# Shaping an antibody Fv against ribosomal protein uL22

An arginine on a loop of the target lies where the antibody's heavy (VH) and light (VL) variable domains meet, within reach of both. The surrounding site mixes polar loops with hydrophobic side chains from helices and strands. The target is large ribosomal subunit protein uL22 from Planctomycetota.

Target sequence: MAQIRSESKFVRISSSKLKTTADLIRGQRIRLAQQSLEYLPNRGAKLLRKCLASLVANAEDRGVRNADNLVLTKVEIGTGPIMRRIRPMSRGQAFVIRKRLSHIFMAVDVPELS

Starting Fv: VH: EVQLVQSGAEVKKPGASVKVSCKASGYHFFFQAIYWVRQAPGQGLEWIGEILAVSGGSNFNEKFKSRATLTVDTSTSTAYLELSSLRSEDTAVYYCARMQEDYYWGQGTLVTVSS VL: DIQMTQSPSSLSASVGDRVTITCKASQNVGYNLAWFQQKPGKAPKGLIRSAATRWSGVPSRFSGSGSGTDFTLTISSLQPEDFATYYCQQLGTDDFTFGQGTKVEIK

Predicted complex (target, then binder):
């Protein structure tokens, strides 16, 4: 068994927002997952679509025919680092905003790509 | 747990239509594809088509494309197969199925076409 | 239309035997092949997807191999519950064709 992967690291969205959508597409054929994600207007779905397109491209680069009919076996959302941003306020004050980043990991399993 | 519950057995005359329902229980029907397969008595499996609930987009076995219609009702989480211009060779058990992390099948619906 | 041909159409085997079923596609389908098990009066059960990946809960004695046009399902040590009919299905085109089936019977 071989695994073809794609990743999107340090995406600017919380992992909880991504996980709900990721759970909906796990185990589906890639073509169906892409169609489902196209119907969602949120930024999480767009990020997942980009990662999924990279997965298909990686599979095609490895010579896999009709890679978009493969089953999406791994969709995992990782918690990334906290990014600190300084936001100016009126009257010369500023405060620190914390934004947690996330990672997207996708894979398909194929039998003969060692 | 995920279940697919199909409508009851039907008896039809040649030339009629039949509409088989497949109600999905569980999470997020909207993102699921429902697959339709049939099996004539003593015969093998035959793929009919699939429908993606979110778009209503369908894909068919060419054999059925002119007579089969797949629809979904997302408010009731129910998929439908309608087969028109029935013939005696359409007598079969009709299954719905879905694939996610596991492959789930309905219990089957016997459709009998006889004069 | 793509044709899927299974061999053999039926076989007789004893508990503990190694069983090999083949499936041949008339066109290259890549790795887009699934295997199903069906017992009389029951809905089919998924065994293998993407040529070689077992579904959850499928015993390790079931294995799949192959790509392109030639695929194999192997049962390494046949158990009493494995007497059933087995089907392949290609998902490499827009027409998801099943093979005709292979009946595995007790010897």
């Amino acid at each position: 068994m071989a695994q073809i992967r794609s990743e999107s690291k340090f995406v600017r969205i919380s992992s909880s927002k991504l996980k709900t959508t990721a759970d909906l597409i796990r185990g589906q054929r890639i073509r169906l997952a892409q169609q489902s994600l196209e119907y969602l207007p949120n930024r999480g779905a767009k990020l997942l679509r980009k990662c999924l397109a990279s997965l298909v491209a990686n599979a095609e680069d490895r010579g896999v025919r009709n890679a978009d009919n493969l089953v999406l076996t791994k969709v995992e959302i990782g918690t990334g680092p906290i990014m600190r941003r300084i936001r100016p306020m009126s009257r010369g004050q500023a405060f620190v905003i914390r934004k947690r980043l996330s990672h997207i990991f996708m894979a398909v399993d194929v039998p003969e790509l060692s | 747990e995920v279940q697919l519950v199909q409508s009851g057995a039907e008896v039809k005359k040649p030339g009629a239509s039949v509409k088989v329902s497949c109600k999905a229980s569980g999470y997020h029907f909207f993102f699921q594809a429902i697959y339709w397969v049939r099996q004539a008595p003593g015969q093998g499996l035959e793929w009919i088509g699939e429908i993606l609930a979110v778009s209503g987009g369908s894909n068919f076995n060419e054999k059925f494309k002119s007579r089969a219609t797949l629809t979904v009702d997302t408010s009731t989480s129910t998929a439908y197969l309608e087969l028109s211009s029935l013939r005696s060779e359409d007598t079969a058990v009709y299954y719905c199925a879905r694939m996610q992390e596991d492959y789930y099948w309905g219990q089957g619906t016997l459709v009998t076409v006889s004069s | 239309d793509i044709q899927m041909t299974q061999s053999p159409s039926s076989l007789s085997a004893s508990v503990g035997d190694r069983v090999t079923i083949t499936c041949k596609a008339s066109q290259n389908v890549g790795y887009n092949l699934a295997w199903f098990q069906q017992k009389p009066g029951k809905a089919p059960k998924g065994l293998i997807r993407s040529a070689a990946t077992r579904w959850s809960g499928v015993p390790s004695r079931f294995s799949g191999s192959g790509s392109g046009t030639d695929f194999t399902l192997t049962i390494s040590s046949l158990q009493p519950e494995d007497f059933a009919t087995y089907y392949c299905q290609q998902l490499g085109t827009d027409d998801f064709t099943f093979g005709q089936g292979t009946k595995v019977e007790i010897k």

Every structure and outcome here is a model's prediction, not an experimental result. Binder residues carry the prefix VH or VL and are numbered sequentially along each chain, not by an antibody scheme. Residues without a prefix belong to the target. Each variant is built on the current lead, initially the starting Fv, and compared with it.

## 1. VH Y35F and VH E50R

Both original residues engage that arginine, R29: VH Y35 through a hydrogen bond and VH E50 through a salt bridge. After these substitutions, the binder is predicted to hold the target far more loosely than the current lead does. No reliable bound arrangement emerges. Removing the hydroxyl and reversing the charge probably leave R29 unpartnered and repelled.

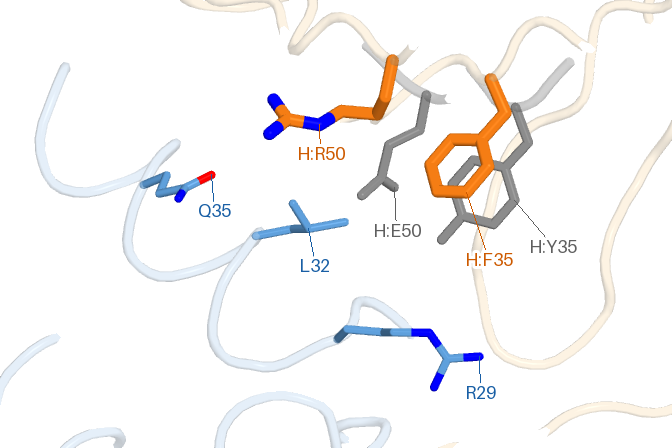
VH E50R and VH Y35F near R29, L32 and Q35, with old side chains gray, new ones orange and target residues blue. These views use one predicted model apiece and draw its polar contacts as dashes; the discussion ignores those that don't recur across predictions.

## 2. VH F31H and VL N28L

VH F31 rests against L24 and L40, and its backbone hydrogen-bonds to Q28. VL N28 contacts R65. Under these substitutions, the interface is expected to become much weaker. The complex cannot be modelled confidently, though a smaller, more polar histidine plausibly suits the leucines less well.

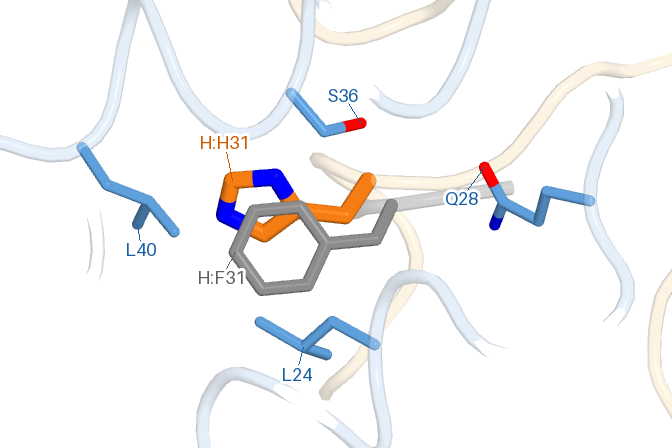
VH F31H with L24, Q28, S36 and L40.

## 3. VH Q100K and VL Y31F

VH Q100 hydrogen-bonds to the backbone of D23, L24 and R26, while VL Y31 lies against V64, V110 and P111. After the substitutions, the binder is predicted to bind tighter, and it becomes the current lead.

The lysine keeps those bonds and adds contact with R26, G27 and Q28, and neighboring VH E101 gains a backbone bond to G27. The phenylalanine meets V64, P111 and L113. Either could help, since an ammonium group suits backbone carbonyls and a plain ring suits a nonpolar patch.

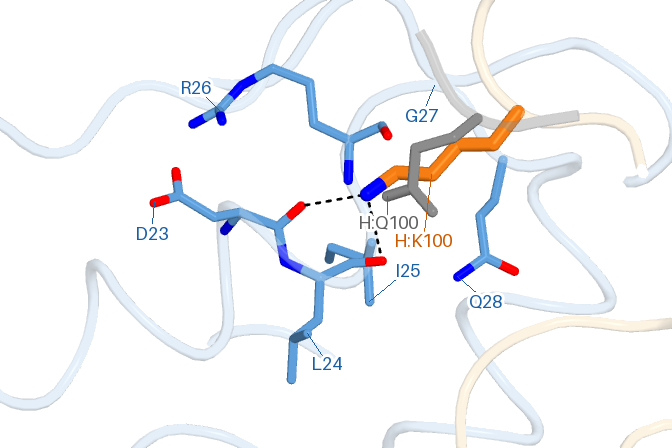
VH Q100K beside target residues D23 through Q28.

## 4. VH V54F and VL R49K

VH V54 touches Y39, and the framework residue VL R49 touches V71. Predicted affinity for this variant goes down. The phenylalanine spreads across Q35, S36 and Y39, and the lysine retains V71. Nearby contacts rearrange, with VH L52 losing Q35 and VH S55 losing Y39, but these shifts do not clearly explain the decline.

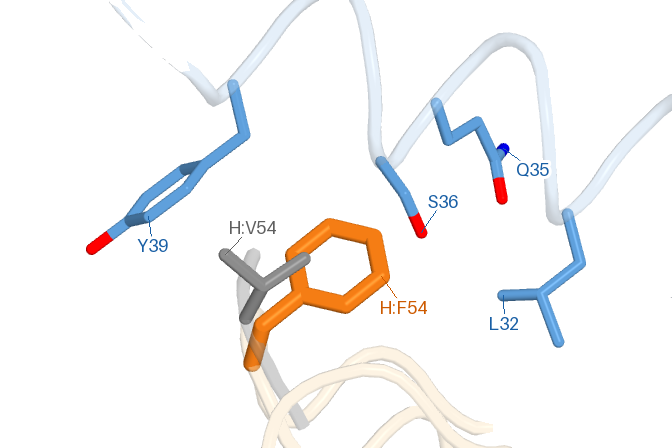
VH V54F with L32, Q35, S36 and Y39.

## 5. VH K100P and VL A52S

VH K100 bonds to the backbone of D23, L24 and R26, and VL A52 sits against P111. In the prediction, these substitutions make the Fv bind worse. Proline only grazes G27 and R29, and serine only grazes M1. Proline cannot donate hydrogen bonds, which probably contributes to the loss.

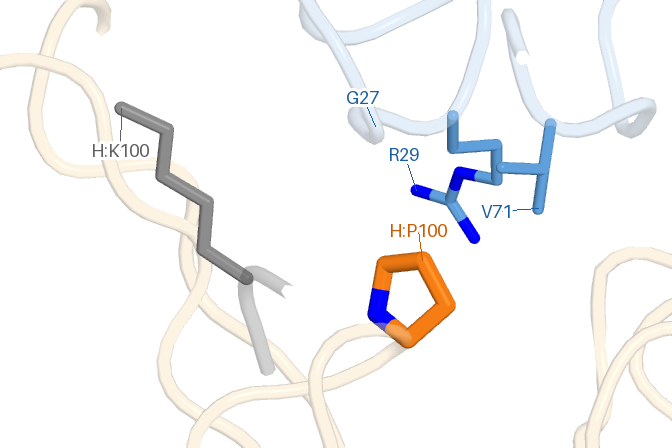
VH K100P with G27, R29 and V71, the old binder overlaid on the new pose.

## 6. VL G30Q and VL G92F

These glycines, in CDR-L1 and CDR-L3, make little contact: VL G30 is near R65, and VL G92 is near N66 and N69. If both are replaced, binding is expected to be better, and this variant becomes the current lead.

The glutamine hydrogen-bonds to the backbone of G63 and R65 and lies along V64 and R65. The phenylalanine covers R65 and N66, while its backbone bonds to N66. Together they appear to fill unused space along this target loop.

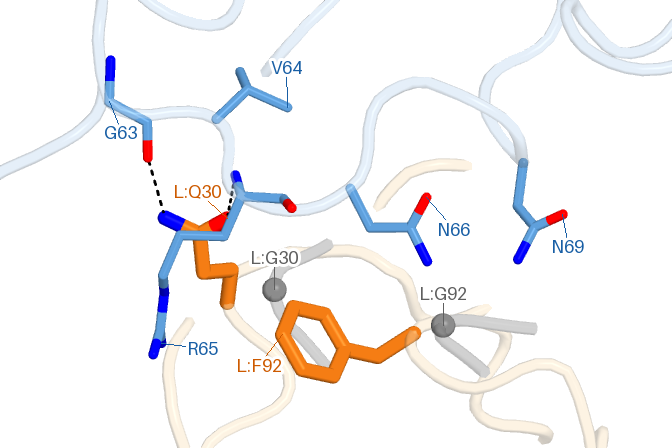
VL G30Q and VL G92F with G63, V64, R65, N66 and N69.

## 7. VH L52G and VH K100S

In the current lead, VH L52 contacts R31 and L32, and VH K100 bonds to the backbone of D23 and R26. After the substitutions, the modelled binder holds on far more loosely. Glycine scarcely reaches L32, and serine touches G27 without making the lysine's bonds. Both replacements seem too short to do their predecessors' work.

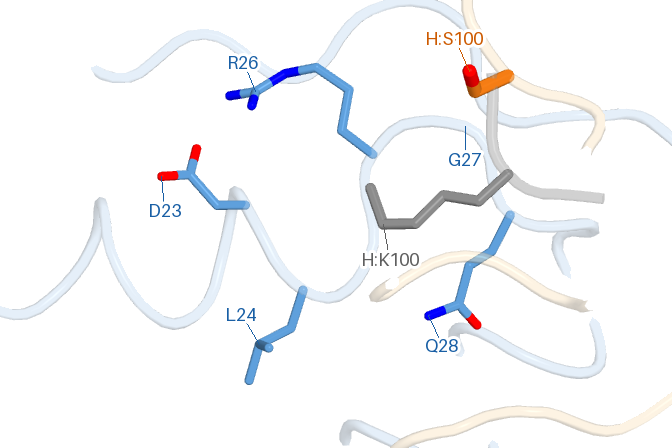
VH K100S with D23, L24, R26, G27 and Q28.

## 8. VH E50Q and VH S55Y

In CDR-H2, VH E50 pairs with R29 and VH S55 hydrogen-bonds to Q35. Under these substitutions, the interface is predicted to become much weaker. There is no dependable structure to inspect. Losing the negative charge could be responsible, as could crowding by tyrosine.

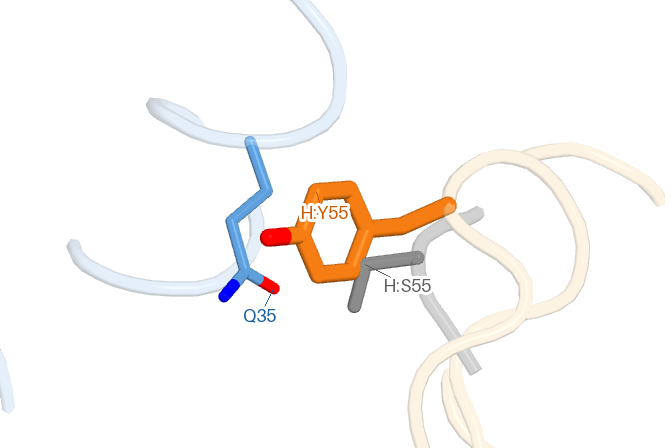
VH S55Y beside Q35.

## 9. VL T53I and VL F96Y

VL T53, in CDR-L2, brushes M1 and D109, while VL F96, in CDR-L3, contacts R29 and N69. After the substitutions, the binder is expected to bind tighter, and it becomes the current lead.

Isoleucine settles against M1, D109 and V110, and tyrosine hydrogen-bonds to R29 and N69. The added nonpolar surface and hydroxyl apparently outweigh losses elsewhere, including a salt bridge between VL R49 and D109.

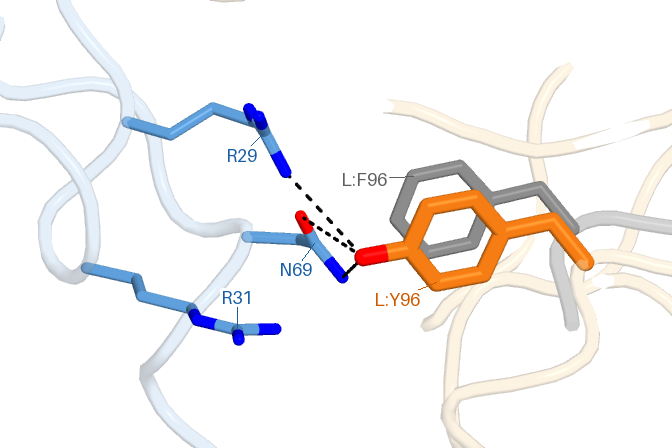
VL F96Y with R29, R31 and N69.

## 10. VL F31W and VL L91Y

VL F31 nestles among V64, L70, V110, P111 and L113. VL L91 touches N69 and bonds to it through the backbone. Predicted affinity for this variant falls. Tryptophan keeps most of the patch but loses L70, while tyrosine preserves the N69 contacts. The larger indole may sit less deeply, though the tyrosine could also carry a cost.

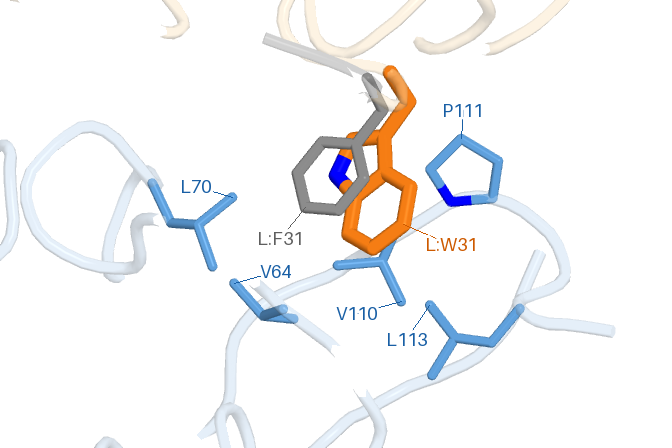
VL F31W with V64, L70, V110, P111 and L113.

## 11. VL I53V and VL Y96I

VL I53 spans M1, D109 and V110, and VL Y96 bonds to R29 and N69. As modelled, these substitutions make the Fv bind far worse. Valine retains only M1, and isoleucine makes marginal contact with R29. Shorter reach and lost hydrogen bonds are the likely causes.

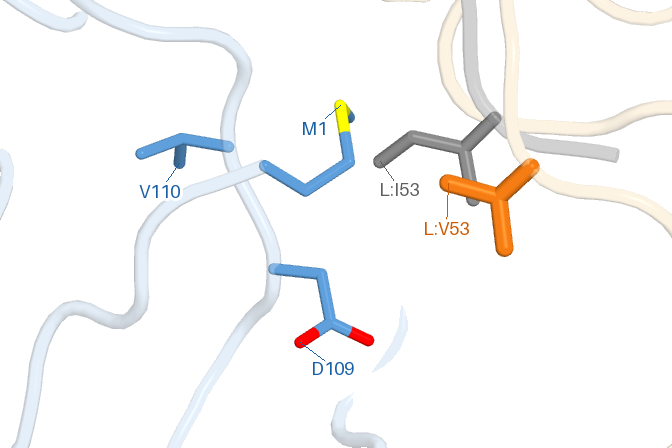
VL I53V with M1, D109 and V110.

## 12. VH E50W and VL D94Q

VH E50 forms a salt bridge with R29. VL D94 forms one with R31, while lying near the similarly charged D68. If both acids are replaced, binding is expected to be far poorer. The Fv cannot be placed with confidence. Any relief of repulsion from D68 is presumably outweighed by the lost charge pairs or tryptophan's bulk.

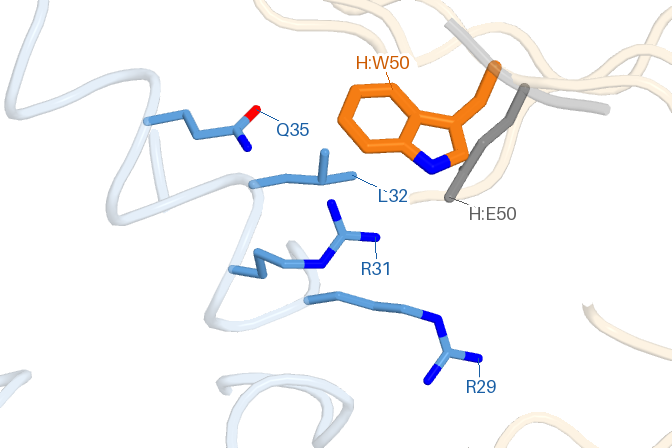
VH E50W with R29, R31, L32 and Q35.

## 13. VH K100Y and VL Y96E

VH K100 now bonds to the backbone of D23 and L24, and VL Y96 bonds to R29 and N69. After these substitutions, the binder is predicted to hold on far more loosely. Tyrosine merely skims D23, R26, G27 and Q28, while glutamate forms a salt bridge with R29. That new charge pair apparently cannot repay the lost hydrogen bonds.

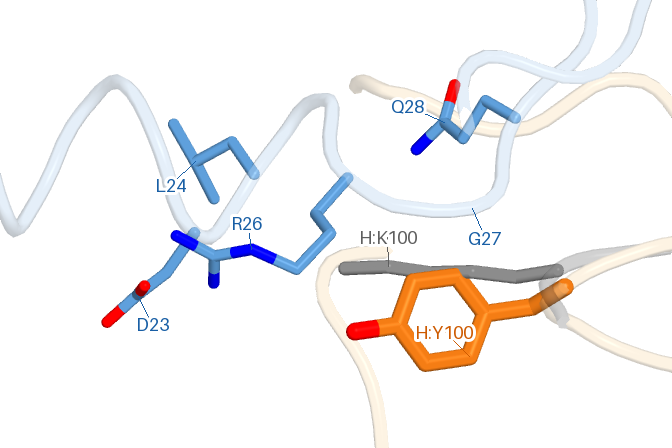
VH K100Y with D23, L24, R26, G27 and Q28.

## 14. VH K100F and VL Q30Y

Both original residues bond to target backbone, VH K100 at D23 and L24, and VL Q30 at G63 and R65. Under these substitutions, the computed interface becomes weaker. Phenylalanine leans on Q28 and tyrosine on R65, but neither keeps those bonds. Exposed backbone seems better served here by flexible polar side chains than by rings.

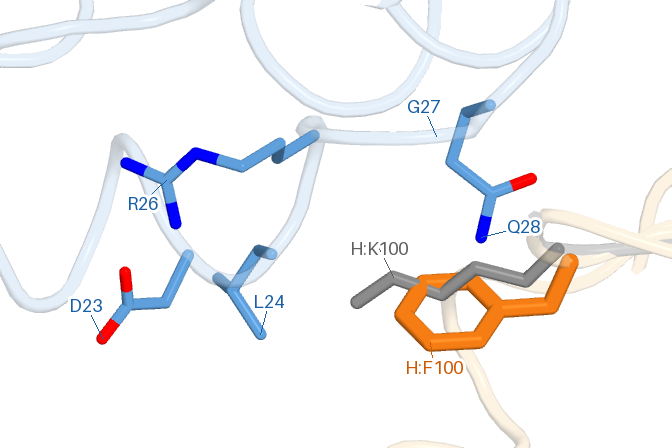
VH K100F with D23, L24, R26, G27 and Q28.

## 15. VH Q32Y and VL I53M

VH Q32, in CDR-H1, hydrogen-bonds to Q28, and VL I53 contacts M1, D109 and V110. After the substitutions, the binder is expected to bind much more loosely. Tyrosine touches Q28 without the bond, and methionine misses V110. Either the lost polar partner or the lost branched shape may matter.

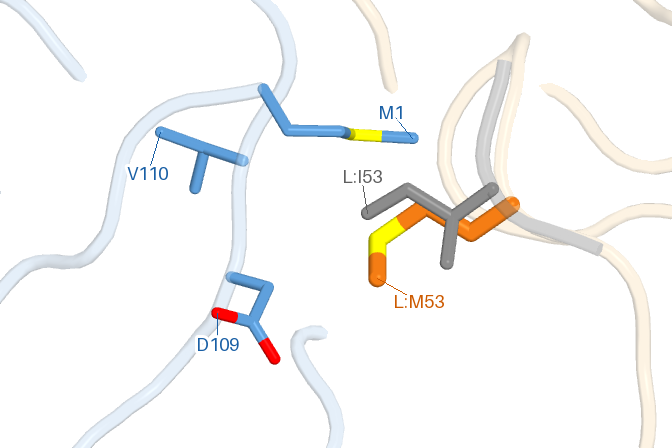
VL I53M with M1, D109 and V110.

## 16. VH F31V and VL I53T

VH F31 lies against L24, S36, Y39 and L40, with a backbone bond to Q28. VL I53 covers M1, D109 and V110. Predicted affinity for this variant drops sharply. Valine keeps only S36, and threonine hardly reaches M1, so the cost probably comes from losing hydrophobic contact on both chains.

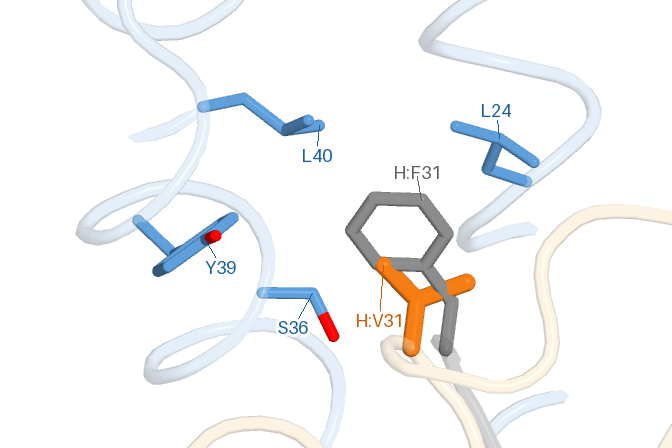
VH F31V with L24, S36, Y39 and L40.

## 17. VH E50Q and VL L91Y

VH E50 pairs with R29, and VL L91 engages N69. The prediction is that these substitutions make the Fv bind far worse. Glutamine finds no stable contact, while tyrosine keeps N69 and also touches R29. The missing salt bridge is the likelier cause, since every variant replacing VH E50 fares far worse.

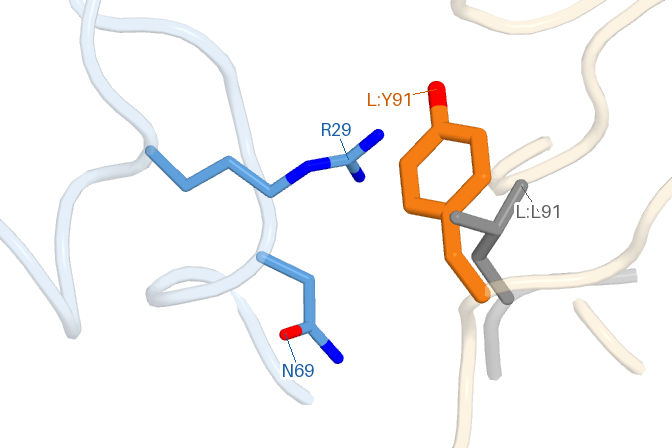
VL L91Y with R29 and N69.

## 18. VL N28R and VL R49G

VL N28 lightly touches R65, and VL R49 rests on V71. If these substitutions are made, binding is expected to be far poorer. Neither new residue holds a steady contact, and VL Q30 loses its bond to G63. Glycine may leave a gap over V71, and the new arginine may be repelled by R65.

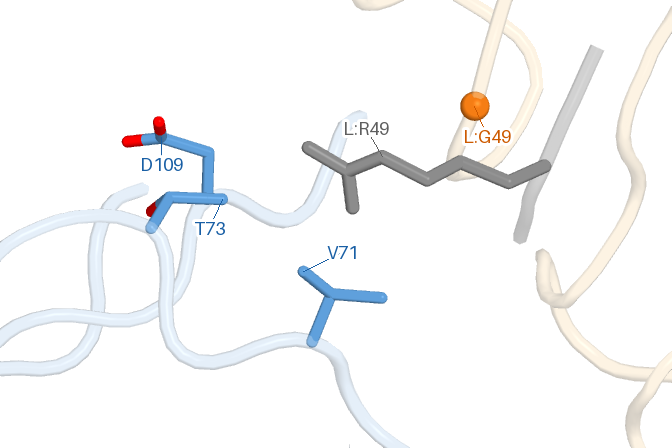
VL R49G with V71, T73 and D109.

## The final design

Variant 9 is the best overall, with far better predicted binding than the starting Fv. It carries VH Q100K, VL G30Q, VL Y31F, VL T53I, VL G92F and VL F96Y.

Final Fv: VH: EVQLVQSGAEVKKPGASVKVSCKASGYHFFFQAIYWVRQAPGQGLEWIGEILAVSGGSNFNEKFKSRATLTVDTSTSTAYLELSSLRSEDTAVYYCARMKEDYYWGQGTLVTVSS VL: DIQMTQSPSSLSASVGDRVTITCKASQNVQFNLAWFQQKPGKAPKGLIRSAAIRWSGVPSRFSGSGSGTDFTLTISSLQPEDFATYYCQQLFTDDYTFGQGTKVEIK

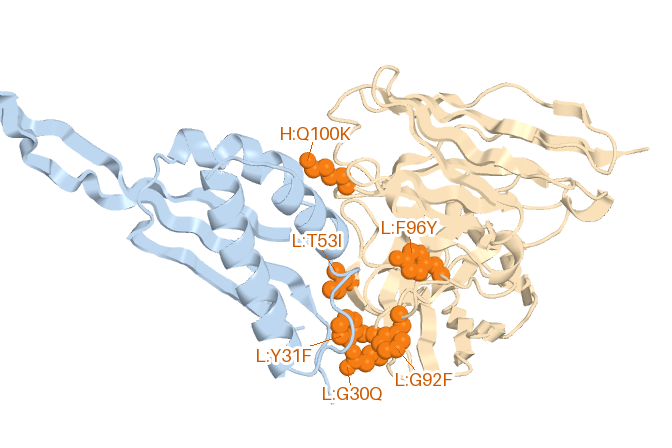
The final complex, with the target pale blue, the binder pale orange and side chains that differ from the start as orange spheres.

## What this target wants from a binder

Because the substitutions come in pairs, preferences at single positions are inferences. Around R29, the predictions favor an acid at VH 50 and a tyrosine at VL 96 that also bonds to N69. An acid at VL 94 complements nearby R31.

Where the target exposes backbone, they favor long, flexible hydrogen-bond donors: lysine at VH 100 for the stretch from D23 to R26, and glutamine at VL 30 for G63 and R65. Glutamine at VH 32 supplies a polar partner for Q28.

Elsewhere they favor closely fitted nonpolar side chains. These are phenylalanine at VH 31 against L24, Y39 and L40, at VL 31 among V64, L70 and P111, and at VL 92 over R65 and N66, plus isoleucine at VL 53 reaching V110.

The predictions disfavor variants that remove the charge at VH 50, put short or cyclic residues at VH 100, or shrink VH 31, VH 52, VL 49 or VL 53. Extra bulk is no sure gain either, as the variants with larger aromatic residues at VH 54, VL 31 or VL 91 are all predicted to bind more weakly.